# Mutating an antibody Fv against a DUF4258 protein

The target is a DUF4258 domain-containing protein from Pseudomonadota.

Target sequence: MKPSATYTMHATQRMHERGITQAHTQIVLKYGEINCDSYVLNQKNTQKTIHDLQKNCRKATPSQQASLQHDLKILKQILDKGGVVVVEYNNAVLTCYNFNSHKRRKNYHR

Starting Fv, numbered sequentially along each chain: VH: EVQLVESGGGLVQPGGSLRLSCAASGFFLFDYIIHWVRQAPGKGLEWVAAIKVYPDREYYADSVKGRFTISADTSKNTAYLQMNSLRAEDTAVYYCSRRTYSLIDDVWGQGTLVTVSS VL: DIQMTQSPSSLSASVGDRVTITCRASQDISRYLAWYQQKPGKAPKLLIYSTSNLQSGVPSRFSGSRSGTDFTLTISSLQPEDFATYYCQQYRPRRWTFGQGTKVEIK

The predicted pose of the binder on its target:
């Protein structure tokens, strides 16, 4: 069995508060762009990933199609959230959050 | 059951071309980053190229840029390294490996020998 | 364009010795450094990723550390199966580079 990322207590709490599932975080770790310690699926790169998977799904074997369709479902959920960021260190998810510049601007003015 | 098998190595003259294959079994190639790493006889490891299938991205070492092309055929679950304008210094065992960005899953093939000689 | 300078190029040691190998990166690579072990005629084997995290199945006598752009692999008590060549590799996204290697030989 391949090891998956572990989750800190802090990360689990943030996931609950923000409606982010382990499936979301696994997809962000798989497809996200790395920026320092963060893996990022924003609107643009999530849309590109969805389009690339959709283009190849019809050409895929049945077992490949099942895997791609699972990932597509989760990617569409991430797109609906406006993107997701996952912070990972030493195979542990430390925290995660929705990609939302409005929330960051409010925090700076406080 | 998880395997990577390289093939396509052989003897080729300088200036020639060769296409290496990296066939994956037991996993989907598009779930990972596929790397080519080479090792000249008696020398160290040198990273050559990498491909991420989704979203599509290709990366090359400076020593091979413009001469080598990495690609993948997802339906055949196989990555390729097209090597053009080969030089004697390209003589090496070529390994493919699968990786995630976090490196928590790192699997290597056994390598295929490329000899570039007159 | 990131260079990894590994030292020493070779060393001789006895079973039970503490062995230290270093790599220096030419620029900041954050935590994105791995250590590999390679035995003759075999593919490389990942030992350590993310500077200090042991790969599954790797004995705890192996450890990794960092000070700035200097990275260290330590084998606390060398075993007979540890005689091999060791490589560092930086894997900051988009640019992957190996060090030159360190051959660990029987004294």
């Amino acid at each position: 069995m391949k090891p998956s990322a572990t989750y800190t207590m802090h990360a689990t709490q943030r996931m609950h508060e923000r409606g982010i599932t382990q499936a979301h975080t696994q997809i962000v770790l798989k497809y996200g762009e790395i920026n320092c310690d963060s893996y990022v699926l924003n609107q643009k790169n999530t849309q590109k990933t969805i389009h690339d998977l959709q283009k190849n799904c019809r050409k895929a074997t049945p077992s490949q199609q099942a895997s791609l369709q699972h990932d597509l479902k989760i990617l569409k959920q991430i797109l609906d959230k406006g993107g997701v960021v996952v912070v990972e260190y030493n195979n542990a998810v430390l925290t995660c959050y929705n990609f939302n510049s409005h929330k960051r601007r409010k925090n700076y003015h406080r | 059951e998880v395997q990577l098998v390289e093939s396509g190595g052989g003897l080729v003259q300088p200036g020639g071309s060769l296409r290496l294959s990296c066939a994956a079994s037991g996993f989907f190639l598009f779930d990972y980053i596929i790397h080519w790493v080479r090792q000249a006889p008696g020398k160290g490891l040198e990273w050559v190229a990498a491909i991420k299938v989704y979203p599509d991205r290709e990366y090359y070492a400076d020593s091979v840029k413009g001469r080598f092309t990495i690609s993948a055929d997802t339906s055949k679950n196989t990555a390729y390294l097209q090597m053009n304008s080969l030089r004697a210094e390209d003589t090496a065992v070529y390994y493919c490996s699968r990786r995630t960005y976090s490196l928590i899953d790192d699997v290597w093939g056994q390598g295929t020998l490329v000899t570039v000689s007159s | 364009d990131i260079q990894m300078t590994q030292s020493p190029s070779s060393l001789s040691a006895s079973v039970g010795d503490r062995v230290t190998i270093t790599c220096r990166a030419s620029q900041d690579i954050s935590r994105y450094l791995a250590w590999y072990q390679q035995k003759p005629g075999k593919a490389p084997k990942l030992l350590i990723y993310s500077t200090s995290n042991l790969q599954s199945g790797v004995p705890s006598r192996f450890s990794g550390s960092r000070s700035g752009t200097d990275f260290t692999l330590t084998i606390s008590s060398l075993q007979p199966e540890d005689f091999a060549t060791y490589y560092c590799q930086q894997y900051r996204p988009r640019r992957w580079t190996f060090g030159q290697g360190t051959k660990v030989e029987i004294k």

Every structure and binding effect described here comes from computation rather than measurement.

## Heavy-chain Val30 and light-chain Asn52

Valine in place of heavy-chain Phe30, together with asparagine in place of light-chain Ser52, is predicted to impair binding severely. In the starting design, Phe30 in CDR-H1 rests against Gln64 and Leu68 of a target helix, while Ser52 in CDR-L2 only grazes target Asn90. The mutant cannot be placed reliably on the target. Losing the aromatic ring is the likelier cause, but neither mutation is tested alone.

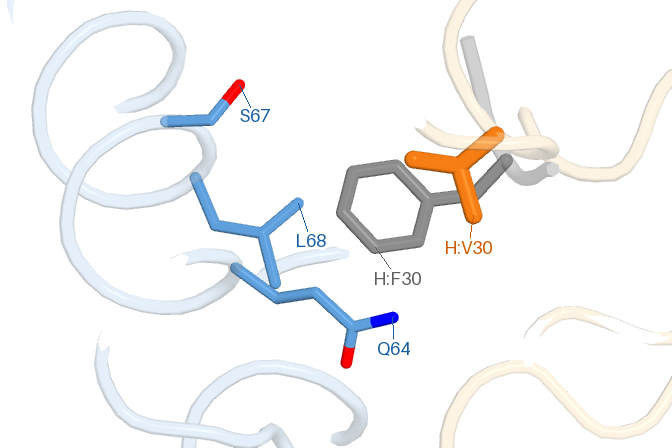
Valine (orange) in place of heavy-chain Phe30 (gray), with target Gln64, Ser67 and Leu68 (blue). Only one of the repeated predictions is pictured each time, with dashes for its possible hydrogen bonds; the text goes by what most predictions agree on, which may be fewer bonds.

## Heavy-chain Leu28

With leucine in place of heavy-chain Phe28, the design ranks far lower than the starting Fv. This CDR-H1 phenylalanine lies across target Ser63, Gln64 and Ser67. No dependable binding mode emerges with leucine, which suggests that this helical surface needs a broad, flat ring and that hydrophobicity alone is insufficient.

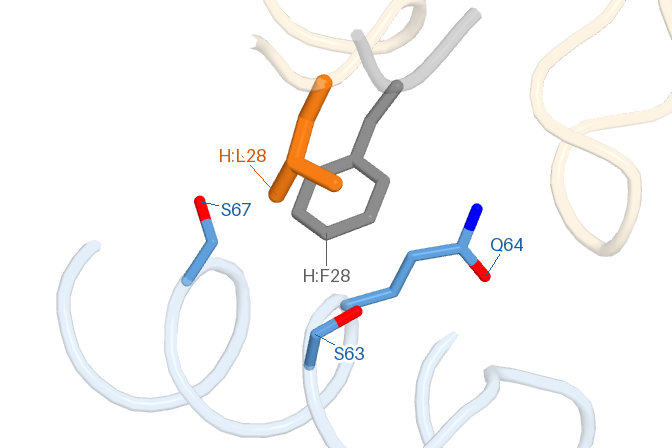
Leucine in place of heavy-chain Phe28, beside target Ser63, Gln64 and Ser67.

## Heavy-chain Ala101 and light-chain Pro30

This design puts alanine in place of heavy-chain Tyr101 and proline in place of light-chain Ser30, and the modelled interface deteriorates sharply. Tyr101 in CDR-H3 originally leans on target Ile34, and Ser30 in CDR-L1 just reaches target Asp37. The new contacts are too uncertain to read. Alanine removes a large packing surface and proline restricts the backbone, so either could be responsible.

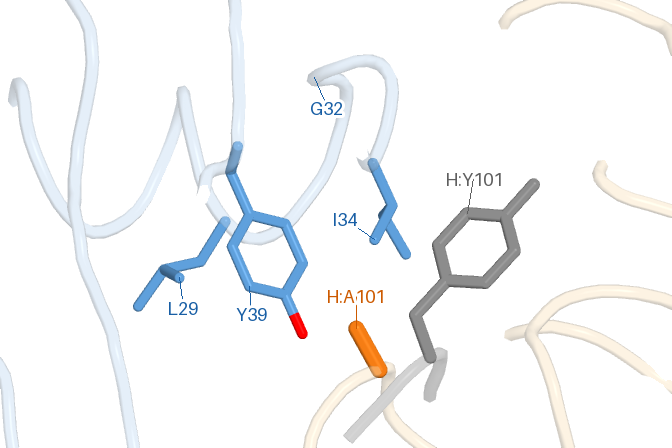
Alanine in place of heavy-chain Tyr101, with target Leu29, Gly32, Ile34 and Tyr39.

## Heavy-chain Tyr56 and Ser104

Combining tyrosine in place of heavy-chain Asp56 with serine in place of heavy-chain Ile104 gives a design that ranks much lower. Asp56 in CDR-H2 hydrogen-bonds through its backbone to target Asp52, and Ile104 in CDR-H3 brushes target Asn91. Neither side chain contributes much directly, so they may help shape their loops, but without a trustworthy mutant complex the cause stays open.

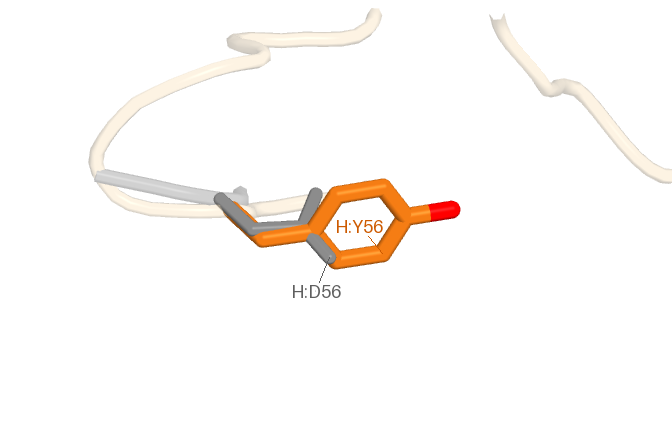
Tyrosine in place of heavy-chain Asp56, overlaid on the earlier pose, with no target residue close enough to draw.

## Heavy-chain Arg100 and light-chain Tyr31

Arginine in place of heavy-chain Thr100, paired with tyrosine in place of light-chain Arg31, is predicted to improve binding. Thr100 in CDR-H3 has no stable target contact, whereas arginine reaches target Pro3, lying against it and hydrogen-bonding to its backbone.

In CDR-L1, Arg31 forms salt bridges with target Asp37 and Glu88, bonds to the Glu88 backbone and touches target Tyr89. Tyrosine gives up the salt bridges but hydrogen-bonds to Glu88, keeps the Tyr89 contact, and adds both packing against target Asn90 and a bond to its backbone. Heavy-chain Phe30 also picks up target Ser67. Exposed salt bridges compete with water, so close packing may be a good trade, although the gain cannot be assigned to either mutation alone. Both are carried forward in what is now the current lead.

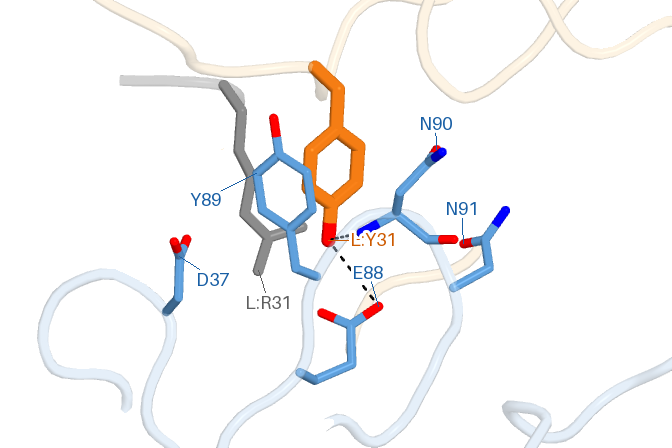
Tyrosine in place of light-chain Arg31, with target Asp37, Glu88, Tyr89 and Asn90.

## Heavy-chain Tyr103

Tyrosine in place of heavy-chain Leu103 leaves predicted binding about the same. The CDR-H3 leucine touches target Pro3, Ser4 and Asn91, of which tyrosine retains only Pro3. Elsewhere, light-chain Asn53 gains a hydrogen bond to target Asn90, and heavy-chain Phe30 loses target Ser67. The larger ring appears tolerated without adding packing, and leucine stays.

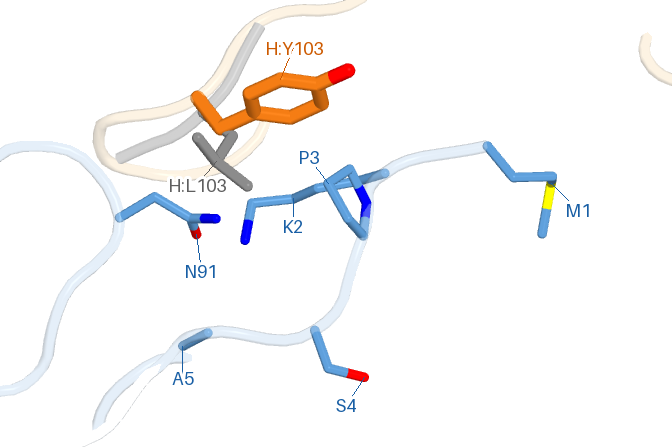
Tyrosine in place of heavy-chain Leu103, near target Met1 through Ala5 and Asn91.

## Heavy-chain Pro102

With proline in place of heavy-chain Ser102, the design ranks level with the current lead. This CDR-H3 serine hydrogen-bonds to target Glu88 and, through its backbone, to target Tyr39. Proline, which cannot donate hydrogen bonds, instead nestles against both and against target Leu29, while heavy-chain Phe30 loses target Ser67. Packing seems to offset the lost bonds, and the mutation is not kept.

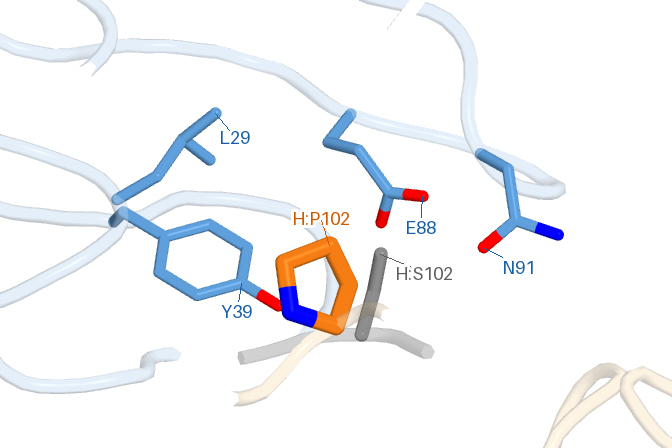
Proline in place of heavy-chain Ser102, among target Leu29, Tyr39, Glu88 and Asn91.

## Heavy-chain Glu105

Glutamate in place of heavy-chain Asp105 makes little difference to predicted binding. The CDR-H3 aspartate touches target Met1, whereas glutamate keeps the charge but finds no lasting partner. Hydrogen bonds appear from heavy-chain Tyr54 to target Asn56 and from light-chain Asn53 to target Asn90, while heavy-chain Phe30 again loses target Ser67. The Met1 contact looks dispensable, and the current lead stands.

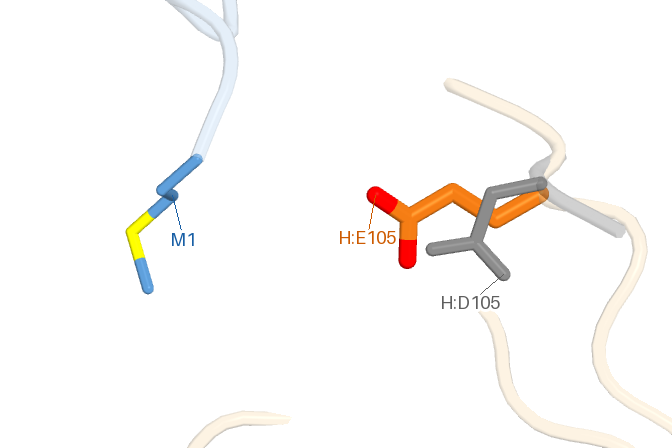
Glutamate in place of heavy-chain Asp105, with target Met1.

## Heavy-chain Leu31

Leucine in place of heavy-chain Asp31 is predicted to impair binding greatly. Asp31 in CDR-H1 lies against target Lys30 and forms a salt bridge with it, although it also sits near the like-charged target Asp71. Leucine would remove both attraction and repulsion, and it yields no reliable complex. The pairing with Lys30 probably outweighs the cost of the nearby acid.

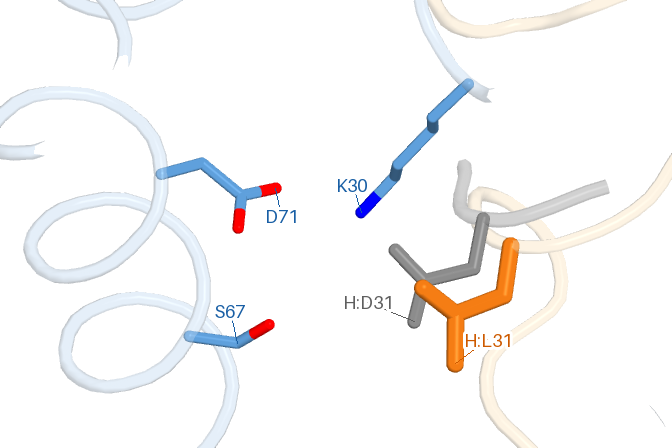
Leucine in place of heavy-chain Asp31, overlaid on the earlier pose, with target Lys30, Ser67 and Asp71.

## Heavy-chain Ser99

With serine in place of heavy-chain Arg99, the design ranks higher and becomes the current lead. Neither residue at this CDR-H3 position holds a target contact, and heavy-chain Lys52 even loses a hydrogen bond to the backbone of target Tyr31. The contacts therefore do not explain the gain. Removing a bulky, charged side chain may help the loop settle.

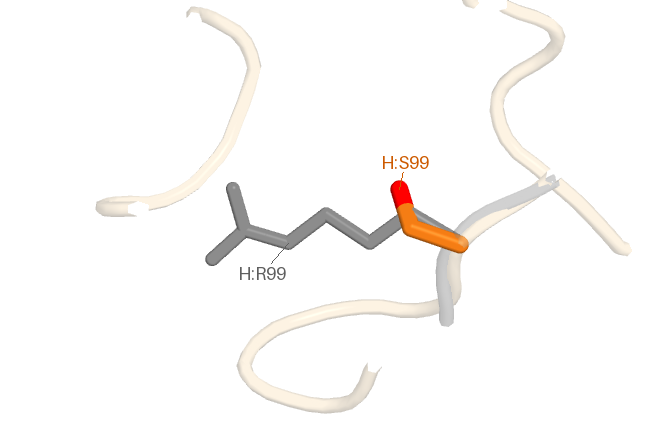
Serine in place of heavy-chain Arg99, with no target residue within drawing range.

## Heavy-chain Leu27 and Val104

Leucine in place of heavy-chain Phe27 and valine in place of heavy-chain Ile104 leave the modelled interface essentially unchanged. These CDR-H1 and CDR-H3 positions make no persistent target contact before or after, which may be why smaller hydrophobic residues are tolerated. Neither mutation is retained.

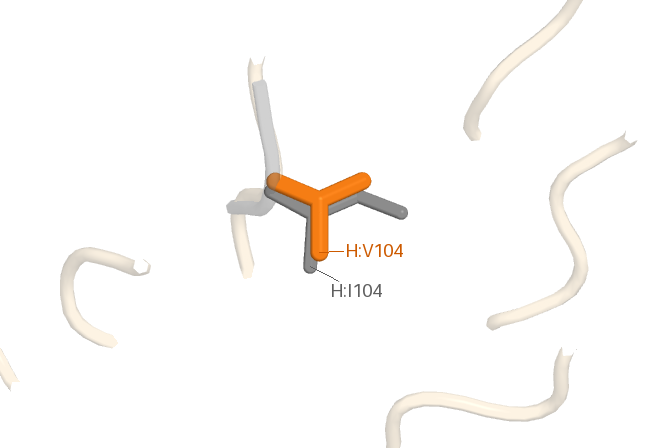
Valine in place of heavy-chain Ile104, with no target residue near enough to show.

## Heavy-chain Arg52 and Ala105

With arginine in place of heavy-chain Lys52 and alanine in place of heavy-chain Asp105, the modelled interface deteriorates. Lys52 in CDR-H2 bonds to the backbone of target Lys30 and rests on target Tyr31. Arginine instead bonds to the backbones of target Tyr31 and Gly32 and forms a salt bridge with target Glu33. Position 105 has no stable target contact in either design.

Heavy-chain Pro55 gains contact with target Thr49, but heavy-chain Arg100 now lies near the positive target Lys30. That repulsion or the missing acid at 105 could outweigh the new bonds; the two mutations cannot be separated here.

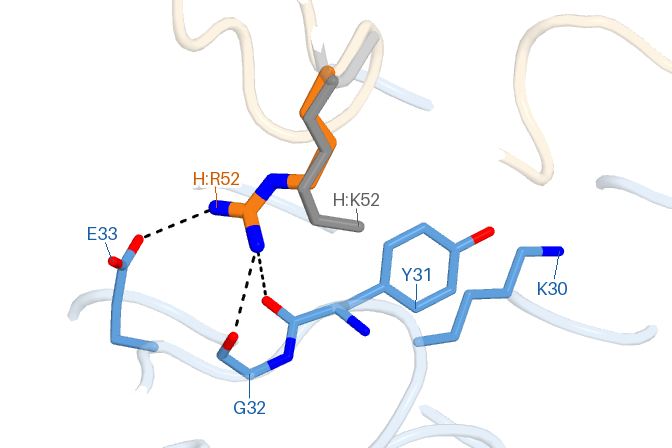
Arginine in place of heavy-chain Lys52, beside target Lys30, Tyr31, Gly32 and Glu33.

## Heavy-chain Gln105

A design with glutamine in place of heavy-chain Asp105 ranks lower. Neither residue engages the target, yet nearby contacts shift: heavy-chain Ser102 loses its bonds to target Tyr39 and Glu88, and heavy-chain Leu103 leaves target Asn91. New bonds from the heavy-chain Tyr101 backbone to target Tyr39 and from light-chain Tyr32 to target Asp37 apparently do not compensate. Since glutamate is tolerated in an earlier lead, a negative charge here may help organize CDR-H3.

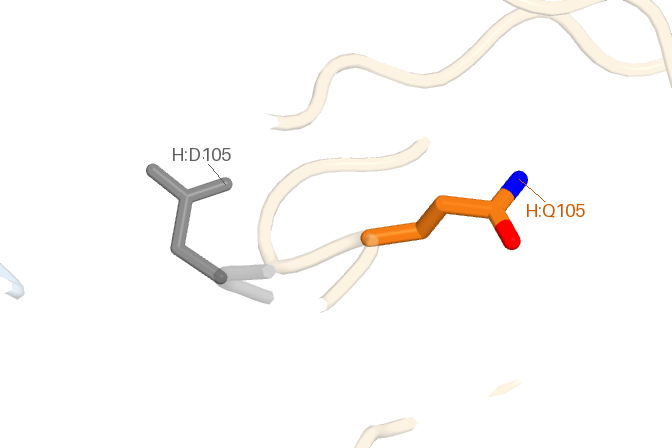
Glutamine in place of heavy-chain Asp105, with the old binder overlaid on the new pose and no target residue in range.

## Light-chain Arg30

Arginine in place of light-chain Ser30 is predicted to leave binding much as it is. Serine only skims target Tyr89 in the current lead, while arginine forms a salt bridge with target Asp37. The cost of desolvating and ordering a flexible side chain may cancel that attraction, and serine stays.

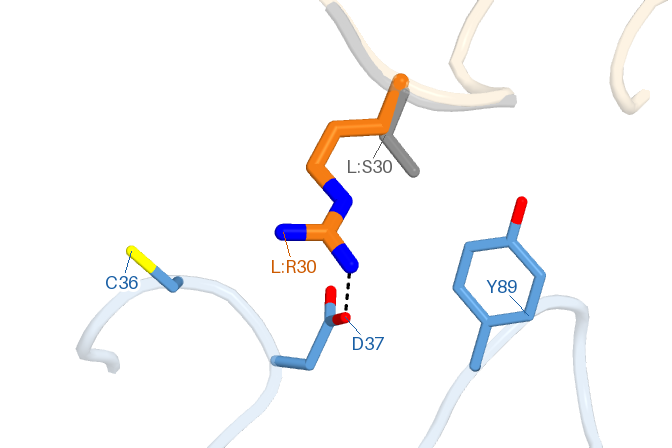
Arginine in place of light-chain Ser30, with target Cys36, Asp37 and Tyr89.

## Heavy-chain Ile54

With isoleucine in place of heavy-chain Tyr54, the modelled interface improves. The CDR-H2 tyrosine sits against the target's helical residues Tyr31, Leu53, Asn56 and Leu68, and isoleucine keeps the first three. Heavy-chain Thr74, in the framework, gains a hydrogen bond to target Asn56 and contact with target Ala60. Heavy-chain Asp31 loses its packing against target Lys30 but keeps the salt bridge. A compact, branched side chain may let the neighbouring framework fit closer to the target. This design becomes the current lead.

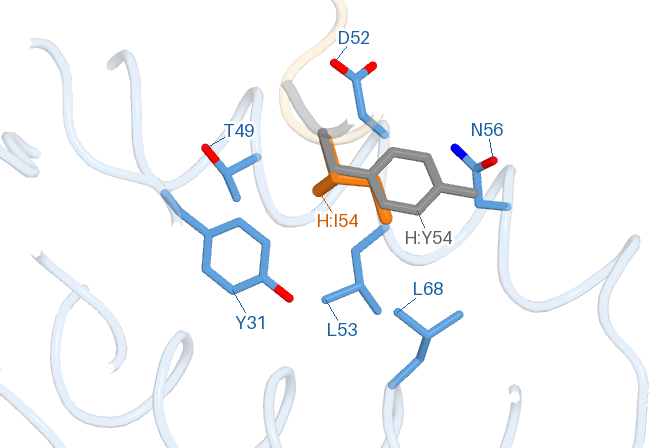
Isoleucine in place of heavy-chain Tyr54, among target Tyr31, Leu53, Asn56 and Leu68.

## Heavy-chain Tyr30 and light-chain Lys94

Tyrosine in place of heavy-chain Phe30, with lysine in place of light-chain Arg94, ranks about equal to the current lead. Tyrosine preserves the ring's contacts with target Gln64 and Leu68 and adds a bond to the Gln64 backbone. In CDR-L3, Arg94 bonds to the backbone of target Gly32 and lies against target Ile34; lysine exchanges these for a salt bridge with target Glu33. Gains and losses may balance, and neither mutation is adopted.

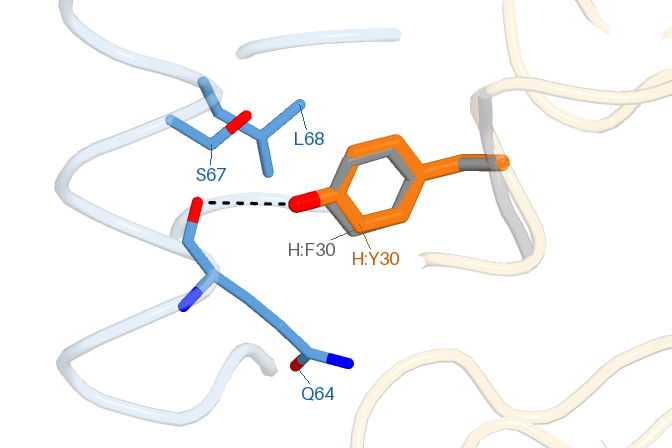
Tyrosine in place of heavy-chain Phe30, beside target Gln64, Ser67 and Leu68.

## Heavy-chain Pro102 and light-chain Arg32

Proline in place of heavy-chain Ser102, now with arginine in place of light-chain Tyr32, has no clear effect on predicted binding. Proline trades serine's two hydrogen bonds for packing against target Glu88. In CDR-L1, arginine replaces glancing contacts with a hydrogen bond to target Tyr39 and a salt bridge to Glu88, taking over serine's partners.

Meanwhile, heavy-chain Tyr101 gains target Ile34 but loses target Leu29, Glu88 and Asn91, and heavy-chain Arg100 approaches the like-charged target Lys30. The contacts seem merely redistributed, and the current lead stays.

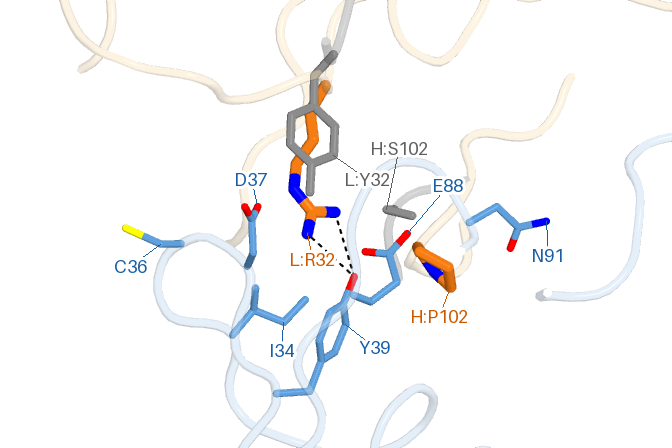
Arginine in place of light-chain Tyr32 and proline in place of heavy-chain Ser102, with target Ile34, Asp37, Tyr39 and Glu88.

## Heavy-chain Gln31 and Trp100

Glutamine in place of heavy-chain Asp31 and tryptophan in place of heavy-chain Arg100 are together predicted to impair binding. Glutamine forfeits the salt bridge and only grazes target Lys30 and Ser67. Tryptophan rests on target Lys2 but lacks arginine's bond to the target Pro3 backbone, and heavy-chain Tyr101 loses target Glu88 and Asn91. As with leucine at position 31, the missing charge is a plausible cause, though tryptophan may contribute. Neither mutation is kept.

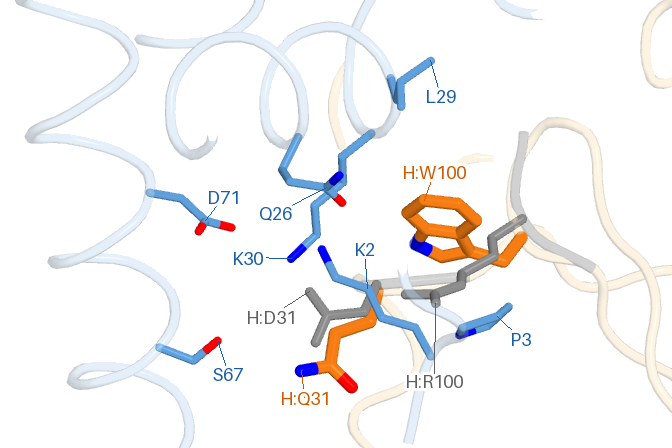
Tryptophan in place of heavy-chain Arg100 and glutamine in place of heavy-chain Asp31, with target Lys2, Pro3, Lys30 and Ser67.

## The final design and what the predictions favor

The best design ranks far higher than the starting Fv. Its heavy chain carries isoleucine in place of Tyr54, serine in place of Arg99 and arginine in place of Thr100, and its light chain carries tyrosine in place of Arg31.

Final Fv: VH: EVQLVESGGGLVQPGGSLRLSCAASGFFLFDYIIHWVRQAPGKGLEWVAAIKVIPDREYYADSVKGRFTISADTSKNTAYLQMNSLRAEDTAVYYCSRSRYSLIDDVWGQGTLVTVSS VL: DIQMTQSPSSLSASVGDRVTITCRASQDISYYLAWYQQKPGKAPKLLIYSTSNLQSGVPSRFSGSRSGTDFTLTISSLQPEDFATYYCQQYRPRRWTFGQGTKVEIK

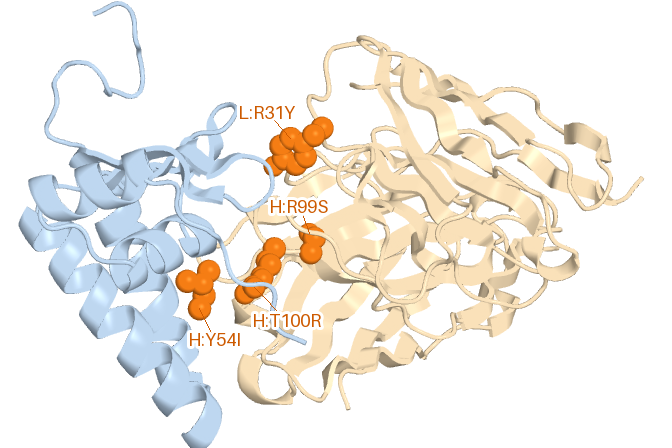
The final complex, with the target pale blue, the binder pale orange and the mutated side chains as orange spheres.

Against the target's helices, the predictions favor aromatic rings at heavy-chain 28 and 30, an acid at heavy-chain 31 facing target Lys30, and a compact hydrophobic residue at heavy-chain 54. Heavy-chain Lys52, Asp56 and Thr74 add hydrogen bonds, and heavy-chain Arg57 pairs with target Glu33 on a nearby strand.

Toward the target's strands and loops, they favor the combination of heavy-chain Arg100, reaching target Pro3, and light-chain Tyr31, against target Tyr89 and Asn90. Heavy-chain Tyr101 and Leu103 supply packing, heavy-chain 102 accepts serine or proline, and light-chain Pro93 and Arg94 cover target Ile34. Behind these contacts, serine is preferred to arginine at heavy-chain 99, and an acid is preferred at heavy-chain 105.

The predictions argue against shrinking the contacting rings at heavy-chain 28, 30 and 101, although only position 28 is tested alone, and against neutralizing heavy-chain Asp31 or Asp105. They also give little reason to chase extra salt bridges: no design that adds one to target Glu33, Asp37 or Glu88 ranks higher.